User: The target is ribonuclease VapC from Micrococcales, and the binder is an 89-residue minibinder.
Target sequence: MTGTVVLDASAALALLIDPGPAGEQVAARLDGATVVAPDLLPYEVTNVLRRHRNAGRLSETEARLALDGLHALSIDLWPHAVLADRVWALGGNLSCYDAAYVALAERLGAVLLTADARIAGAPGVTCPVEVVELDR
Starting binder sequence: MEEYEEELREALFEAFRQAQKERGRFLPFGELIEVYKEIEKLSKEELSEEELEEKVDEILEEFKKKGYPSFNRRRFLELVRYARRLRRR

Computed backbone of the complex, before any changes:
């Protein structure tokens, strides 16, 4: 079993809008995996797509297409209530947004897939973290 | 042109789903956005059928060089012809 992967917004965006090696890395990593995330994920992704559209980096249609891609992913979304105590405990070192992903990965014994290497080094993180290398 | 964009998105997404099925693996969705960009450019150009096929062949060669393998020639041509029909409505 390739196991369970917690997908954060940065890795999701690489899959959805990066045609290069970062997007391929995420696609390959998720193939055959059970994909999970906090129910925050769709809002974070939607907000970033909005910013790209507003900045002219994506057209209206391109942003909507990426959003369709998000909706087509079979992601098991987990509610805040299940994660809340651990999110609070991590709050000294992580934003609540980052802590939600870490808490879920710890709870499930799953790998956190992220493009943010700083999470891997953050104090208190006990889940394995795999870092997507963004294209440069 | 809201109806045009919705219909084109739907066709692109279905074509991408079929491409993943044919390859037996997940593909980076960002490649579909690149396909859309090229189809949109071609949908606006006044081109003979021969000119259209030549441009599609050029685009697919560039995609191949970049490692964007998602769409075969037939599928790409079907999508661009569809987009051009939609614009004429």
């Amino acid at each position: 079993m390739t196991g369970t992967v917690v997908l954060d917004a940065s890795a999701a965006l690489a899959l959805l809008i990066d045609p290069g090696p970062a997007g391929e890395q995420v696609a390959a990593r998720l193939d055959g995996a059970t994909v999970v995330a906090p129910d925050l994920l769709p809002y974070e992704v939607t907000n970033v797509l909005r910013r790209h559209r507003n900045a002219g980096r994506l057209s209206e249609t391109e942003a909507r297409l990426a959003l369709d891609g998000l909706h087509a992913l079979s992601i098991d979304l987990w509610p805040h209530a299940v994660l809340a105590d651990r999110v609070w405990a991590l709050g000294g070192n992580l934003s609540c947004y980052d802590a939600a992903y870490v808490a879920l990965a710890e709870r499930l014994g799953a790998v956190l897939l992220t493009a943010d290497a700083r999470i891997a080094g953050a104090p208190g993180v006990t889940c394995p973290v795999e870092v997507v290398e963004l294209d440069r | 042109m809201e109806e045009y964009e919705e219909e084109l998105r739907e066709a692109l997404f279905e074509a991408f789903r079929q491409a993943q099925k044919e390859r037996g693996r997940f593909l980076p969705f960002g490649e579909l956005i690149e396909v859309y960009k090229e189809i949109e450019k071609l949908s606006k150009e006044e081109l003979s059928e021969e000119e259209l096929e030549e441009k599609v062949d050029e685009i697919l060669e560039e995609f191949k060089k970049k490692g964007y393998p998602s769409f075969n020639r037939r599928r790409f041509l079907e999508l661009v012809r569809y987009a051009r029909r939609l614009r004429r409505r």
The structures and outcomes discussed here are all computed predictions; none of them was measured in an assay.
Start with E31L + E34K, two changes on the binder's helix 2. Would one anticipate this mutant to bind less well than the parent?

Advisor: No, comparable binding is predicted, so the parent stays as it was. In the parent, binder Glu31 and Glu34 both rest against target Pro19, and Glu31 also sits near target Glu24, a like charge. Leu31 removes that clash but keeps only a marginal touch on Pro19. Lys34 holds its Pro19 contact, and binder Tyr68 picks up target Gly20. A plausible reading is that relief from like charge and loss of contact roughly cancel.

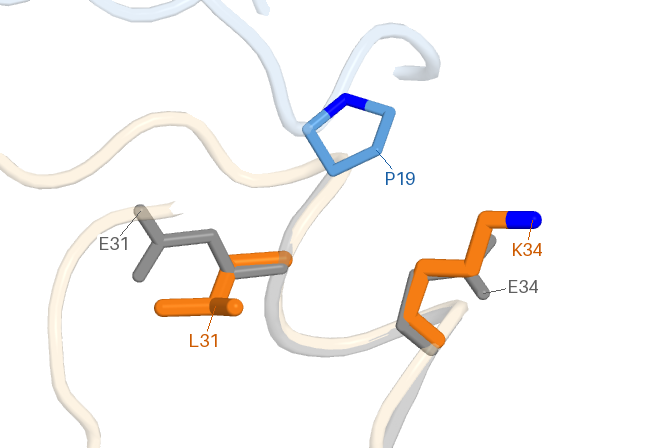
E31L + E34K beside target Pro19, with the old side chains in gray, the new ones in orange and the target residue in blue. Here and below, any dashes link polar atoms that lie close in one sampled model; a bond that most other predictions lack is treated as absent in the text.

User: Next is R25I, in the loop before helix 2. Any binding benefit from swapping a charged side chain for a greasy one?

Advisor: None is predicted; it's a liability, and the parent is kept. Binder Arg25 forms a salt bridge with target Glu24. Ile25 can't, and it only grazes target Asp31. The neighbors shift too: binder Phe26 loses target Leu30 and its backbone hydrogen bond to Asp31, while binder Phe29 loses target Leu65. The likely reason is that an uncharged side chain leaves acidic Glu24 without its partner.

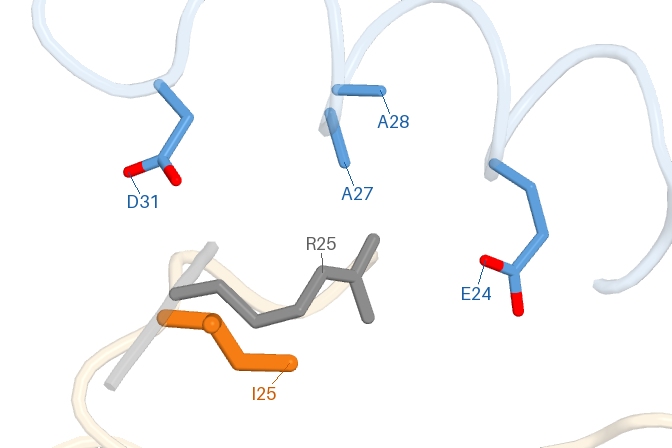
R25I, with target residues Glu24, Ala27, Ala28 and Asp31.

User: What is the expected outcome of L27M + L32I relative to the parent? One change is in the loop, the other on helix 2, and both stay hydrophobic.

Advisor: Likely impaired, by prediction, so neither change is carried forward. Binder Leu27 makes only marginal contact with target Leu15 and Ala27, and Met27 does the same. Binder Leu32 lies against target Leu65, and so does Ile32. Binder Leu12 even gains Leu65. The contacts don't explain the drop, and the pair doesn't show which change is responsible.

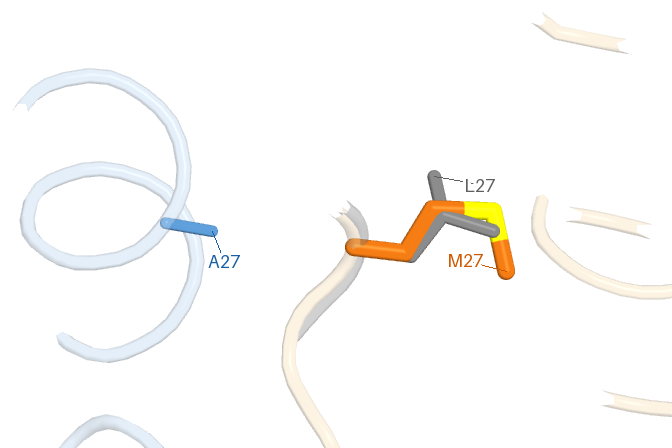
L27M, with target residue Ala27.

User: Could R9Q on helix 1 boost the binder's affinity? It keeps a polar side chain but drops the charge.

Advisor: No, it is predicted to reduce binding, and by a large margin. The parent stands. Binder Arg9 lies across target Thr61, Arg64 and Leu65 and forms a salt bridge with target Asp68, despite having Arg64 as a like-charged neighbor. Gln9 keeps only Leu65, and binder Phe13 loses target Ala72. Gln is shorter and neutral, so it probably cannot replace either the reach or the charge pairing.

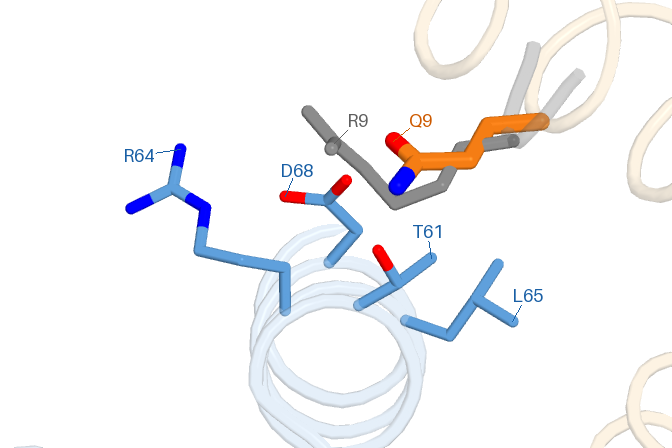
R9Q, with target residues Thr61, Arg64, Leu65 and Asp68.

User: In which direction does I33V + Y68V push binding? The first trims a helix 2 side chain; the second replaces a loop aromatic.

Advisor: Downward, and steeply, in the predictions; the parent is unchanged. Binder Ile33 touches target Ile17 and Glu62, but Val33 reaches only Glu62. Binder Tyr68 rests on target Pro19, and Val68 has no lasting contact. Binder Phe26 also loses its backbone hydrogen bond to target Asp31, and Phe29 loses Leu65. Both new side chains are smaller, which fits the lost contacts, but the two effects can't be separated here.

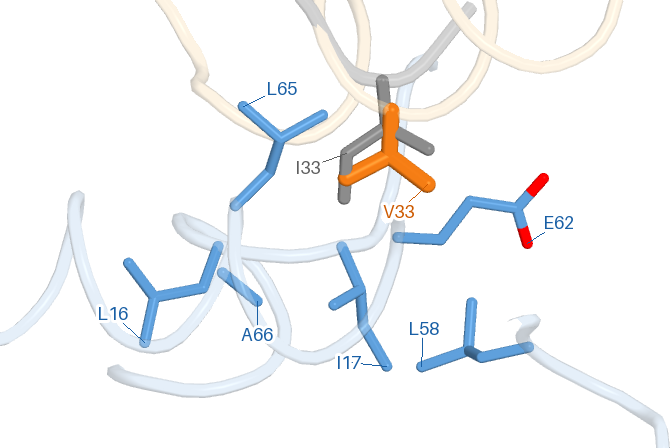
I33V, with target residues Leu16, Ile17, Leu58, Glu62, Leu65 and Ala66.

User: Now F29E + L32I, both on helix 2. Would this mutant be expected to bind less well than the parent?

Advisor: Yes, weaker binding is predicted, and the parent remains. Binder Phe29 covers target Leu16, Leu65, Ala66 and Gly69, while its backbone hydrogen-bonds with the backbone of target Leu15. Glu29 keeps the backbone bond, Leu16 and Gly69 but loses Leu65 and Ala66. Ile32 still meets Leu65. Binder Leu12 gains Leu65 and Phe13 gains Gly69, while Phe26 loses Asp31. A charged side chain probably suits this largely nonpolar patch poorly, although L32I may share the blame.

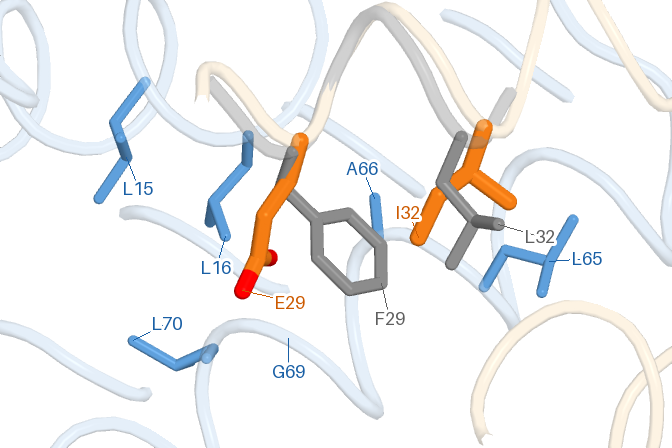
F29E + L32I, with target residues Leu15, Leu16, Leu65, Ala66, Gly69 and Leu70.

User: Any binding benefit from L8F + I33L? Position 8 is on helix 1, and position 33 is on helix 2 again.

Advisor: No; the prediction is a large loss, and the parent is retained. Residue 8 has no steady target contact as either Leu or Phe. Leu33 keeps Ile33's contacts with target Ile17 and Glu62 and adds Leu65, while binder Phe13 gains Gly69. On contacts alone this looks no worse, so they don't explain the result. Nor can the loss be pinned on one of the two changes.

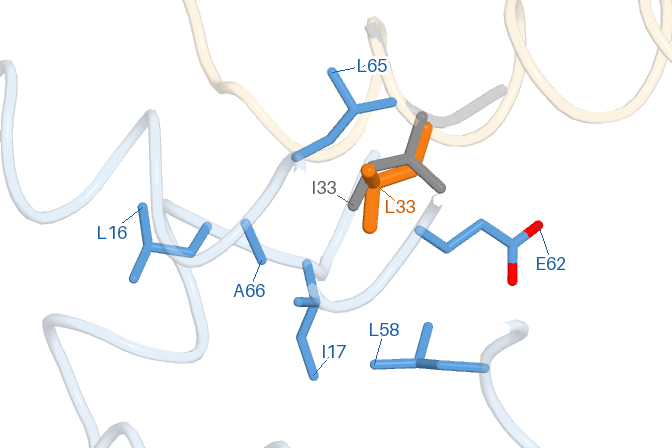
I33L, with target residues Leu16, Ile17, Leu58, Glu62, Leu65 and Ala66.

User: What is the expected outcome of R9E + F29Y relative to the parent? This reverses the charge on helix 1 and adds a hydroxyl on helix 2.

Advisor: Likely impaired, according to the predictions, so the parent carries on. Glu9 exchanges the salt bridge with target Asp68 for one with target Arg64, and now sits near Asp68 as a like charge. It also loses Thr61. Tyr29 keeps the backbone bond to Leu15 and the contacts with Leu16 and Gly69 but loses Leu65 and Ala66; binder Leu12 gains Leu65. Repulsion between Glu9 and Asp68 may contribute, but this pair alone doesn't isolate it.

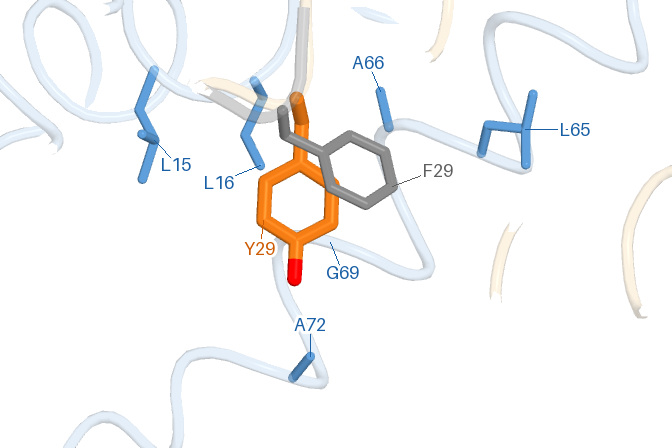
F29Y, with target residues Leu15, Leu16, Leu65, Ala66, Gly69 and Ala72.

User: Could F26Y + Y36D boost affinity? The first keeps an aromatic in the loop; the second puts an acid on helix 2.

Advisor: No, it is predicted to reduce binding greatly, and the parent holds. Binder Phe26 touches target Ala27, Leu30 and Asp31 and makes a backbone hydrogen bond to Asp31. Tyr26 keeps Ala27 and Leu30 and gains Leu73, but loses both interactions with Asp31. Binder Tyr36 lies on target Thr61 and Glu62; Asp36 keeps only Glu62, as a like charge. That repulsion is a likely contributor, though the share of each change is unknown.

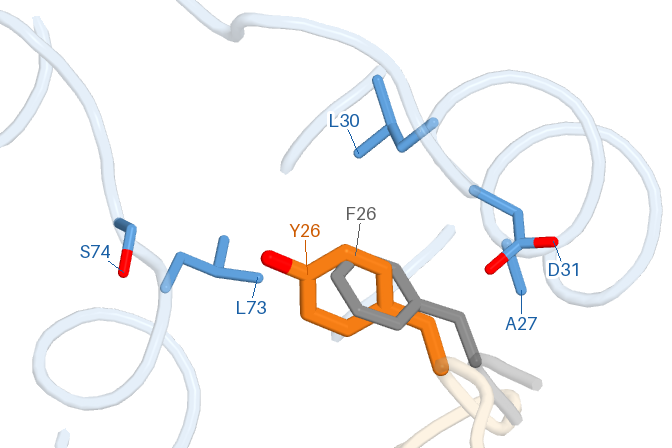
F26Y, with target residues Ala27, Leu30, Asp31, Leu73 and Ser74.

User: In which direction does K37R + P69S push binding? One change keeps the positive charge on helix 2, and the other is in a loop.

Advisor: Upward, by prediction, and this mutant becomes the new parent with both changes. Binder Lys37 merely lies against target Glu62. Arg37 keeps that contact, adds a salt bridge with Glu62 and hydrogen-bonds to the backbone of target Arg57. Binder Leu12 also gains Leu65. Residue 69 has no steady target contact before or after. Arg's greater hydrogen-bonding capacity probably helps, though P69S is not tested separately.

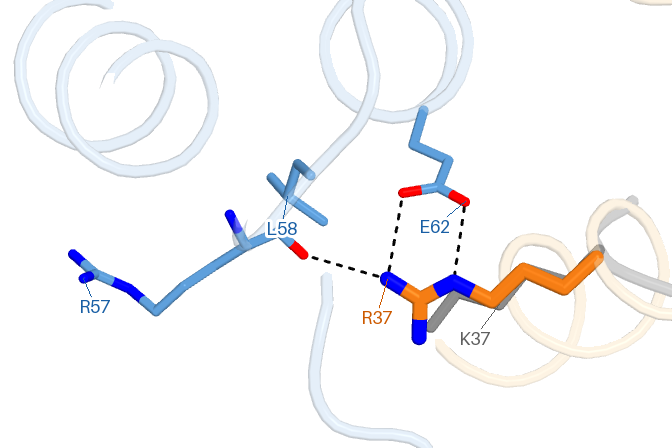
K37R, with target residues Arg57, Leu58 and Glu62.

User: On that parent, consider F26L, which replaces the loop aromatic with a smaller hydrophobic side chain. Would it be expected to bind less well?

Advisor: No, better binding is predicted, and F26L joins the parent. In this parent, binder Phe26 touches target Ala27, Leu30, Asp31 and Leu73. Leu26 gives up Leu73 but keeps the other three, along with the backbone hydrogen bond to Asp31. The contacts show what is preserved, not where the gain comes from.

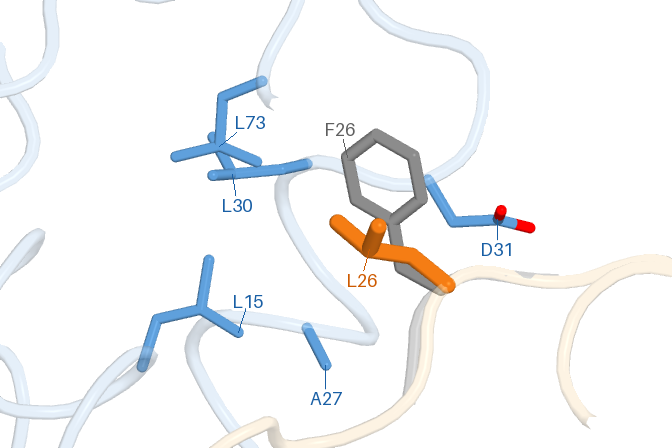
F26L, with target residues Leu15, Ala27, Leu30, Asp31 and Leu73.

User: Any binding benefit from P28N + Y68R, two loop changes that both introduce polar side chains?

Advisor: Yes, a benefit is predicted, and both changes enter the parent. Binder Pro28 touches target Gly23 and Glu24. Asn28 keeps both and its side chain adds hydrogen bonds to the backbone of target Asp18 and Pro19. Arg68 stays against Pro19, as Tyr68 did. Binder Phe13 gains Leu65 and Gly69, and Phe29 gains Leu15 but loses Leu65 and Ala66; Gly30 loses its backbone bond with Leu16. Asn28's new hydrogen bonds, which a Pro side chain cannot make, are a plausible source of the gain, but the pair leaves the credit shared.

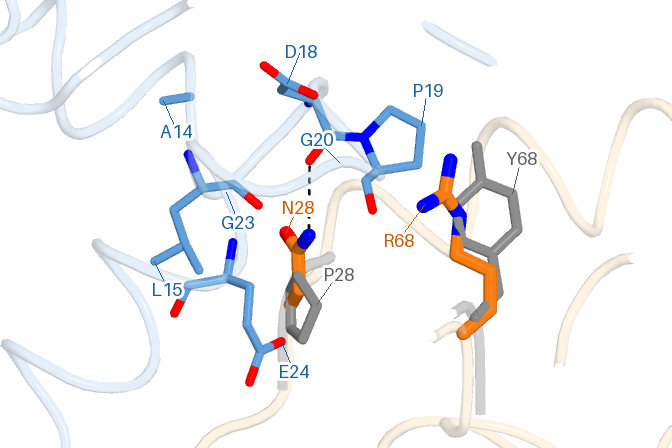
P28N + Y68R, with target residues Ala14, Leu15, Asp18, Pro19, Gly20, Gly23 and Glu24.

User: What is the expected outcome of R17E + L52I relative to this parent? The changes are on helices 1 and 3.

Advisor: Likely comparable, in the predictions, so the parent is left alone. Binder Arg17 has no steady target contact, and Glu17 only brushes target Ala72. Residue 52 stays clear of the target either way. With so little interface involved, a small effect is unsurprising.

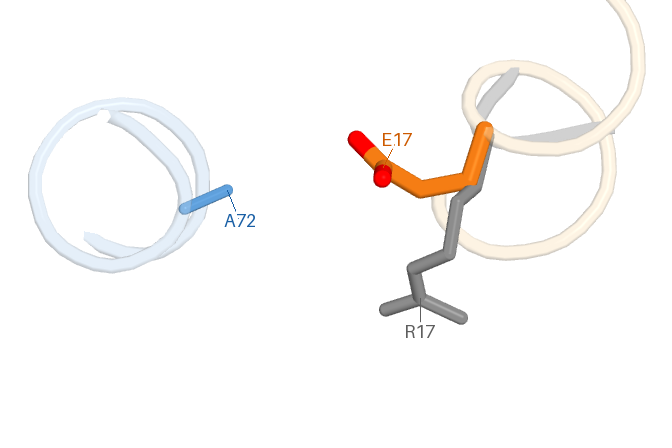
R17E in the R17E + L52I mutant, with target residue Ala72.

User: Could R9F boost affinity, with a large aromatic in place of the helix 1 charge?

Advisor: No, it is predicted to reduce binding, and Arg9 stays in the parent. Phe9 still covers target Thr61, Arg64 and Leu65, and binder Met1 gains Arg64. But the salt bridge with target Asp68 is gone, and binder Phe13 loses Ala72. Since Phe9 retains the packing, the missing charge pairing is the likelier problem.

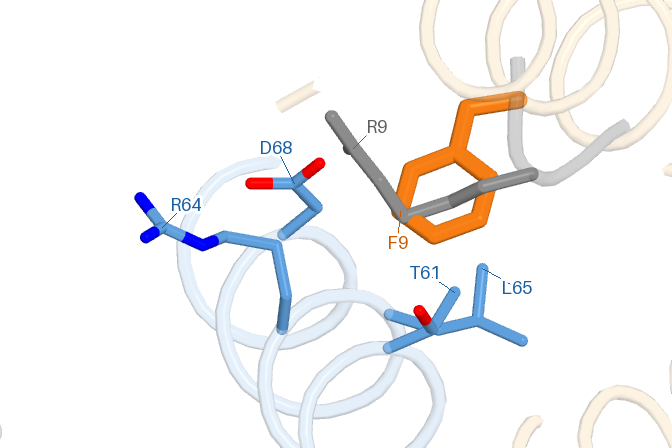
R9F, with target residues Thr61, Arg64, Leu65 and Asp68.

User: In which direction does F29Y + E54R push binding? The changes are on helices 2 and 3.

Advisor: Nowhere, by prediction; it stays level, and the parent is kept. Binder Phe29 now touches target Leu15, Leu16, Gly69, Ala72 and Leu73. Tyr29 keeps the first three and the backbone bond to Leu15, but loses Ala72 and Leu73. Residue 54 has no steady target contact in either form. The retained aromatic ring may be enough to hold the position.

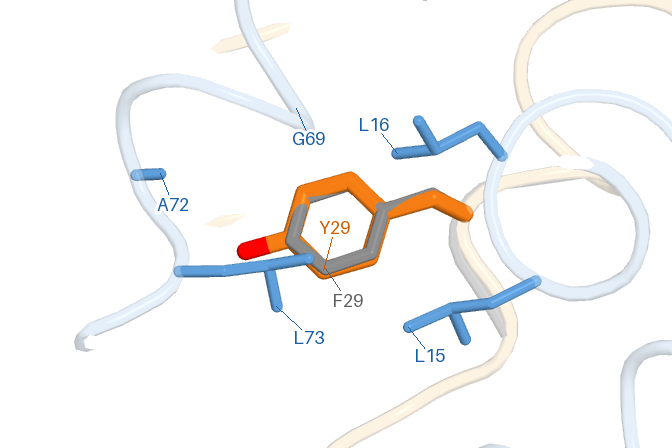
F29Y in the F29Y + E54R mutant, with target residues Leu15, Leu16, Gly69, Ala72 and Leu73.

User: Would R17E + V35A, on helices 1 and 2, be expected to bind less well than the parent?

Advisor: No, comparable binding is predicted, and the parent doesn't change. Glu17 again only brushes target Ala72, where Arg17 had no steady contact. Residue 35 doesn't engage the target as Val or as Ala. Neither change alters the interface much, which fits the level result.

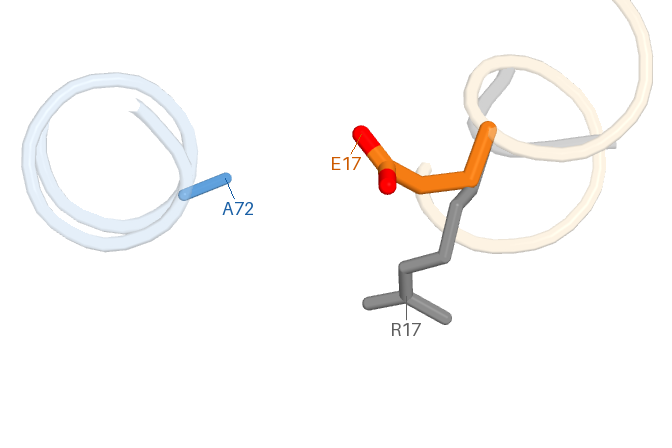
R17E in the R17E + V35A mutant, with target residue Ala72.

User: Any binding benefit from F29Y alone?

Advisor: No benefit and no harm are predicted, so the parent keeps Phe29. Tyr29 retains the backbone bond and contacts with target Leu15, Leu16, Gly69 and Ala72, losing only Leu73. Binder Asn28 gains a hydrogen bond to the backbone of target Gly20. That gain may offset the small loss.

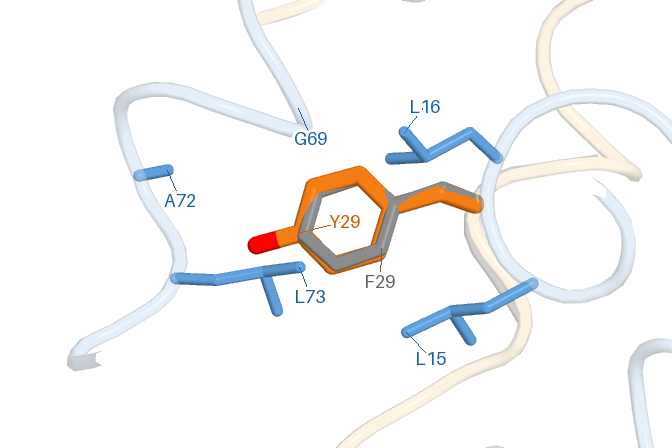
F29Y as a single change, with target residues Leu15, Leu16, Gly69, Ala72 and Leu73.

User: Which design is best overall, and what does this target want from a binder?

Advisor: The best is the parent carrying K37R, P69S, F26L, P28N and Y68R, predicted to bind far better than the starting design.
Final binder sequence: MEEYEEELREALFEAFRQAQKERGRLLNFGELIEVYREIEKLSKEELSEEELEEKVDEILEEFKKKGRSSFNRRRFLELVRYARRLRRR

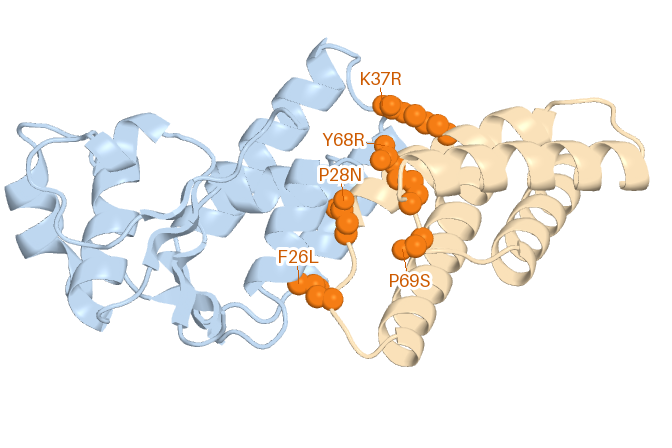
The whole final complex, with the target in pale blue, the binder in pale orange and the side chains that differ from the start as orange spheres.

The predictions favor positive charge where the target is acidic. Arg9 is the clearest case: Gln and Phe both lose the salt bridge with target Asp68 and both fare worse, and Glu does too, though alongside F29Y. Arg25 should stay to pair with Glu24. Arg37 looks better than Lys beside Glu62, with some doubt because P69S came with it.

The middle of the interface favors hydrophobic side chains. Position 29 accepts Phe or Tyr, while Glu fares worse in a pair. Leu is favored over Phe at 26; Tyr there was tried only alongside Y36D, so its own effect is open. Ile33 is best left alone, since both mutants that altered it fell sharply, though each carried a second change.

At 28, a side chain that can hydrogen-bond to the target's backbone near Asp18 and Pro19 looks useful, with credit shared with Y68R. Around Pro19, positions 31 and 34 appear tolerant when changed together. Positions 17, 35, 52 and 54, at or beyond the edge of the contact area, offer little leverage in the combinations tried. Above all, avoid removing the charge at 9 or 25, and be wary of placing an acid at 36, near Glu62.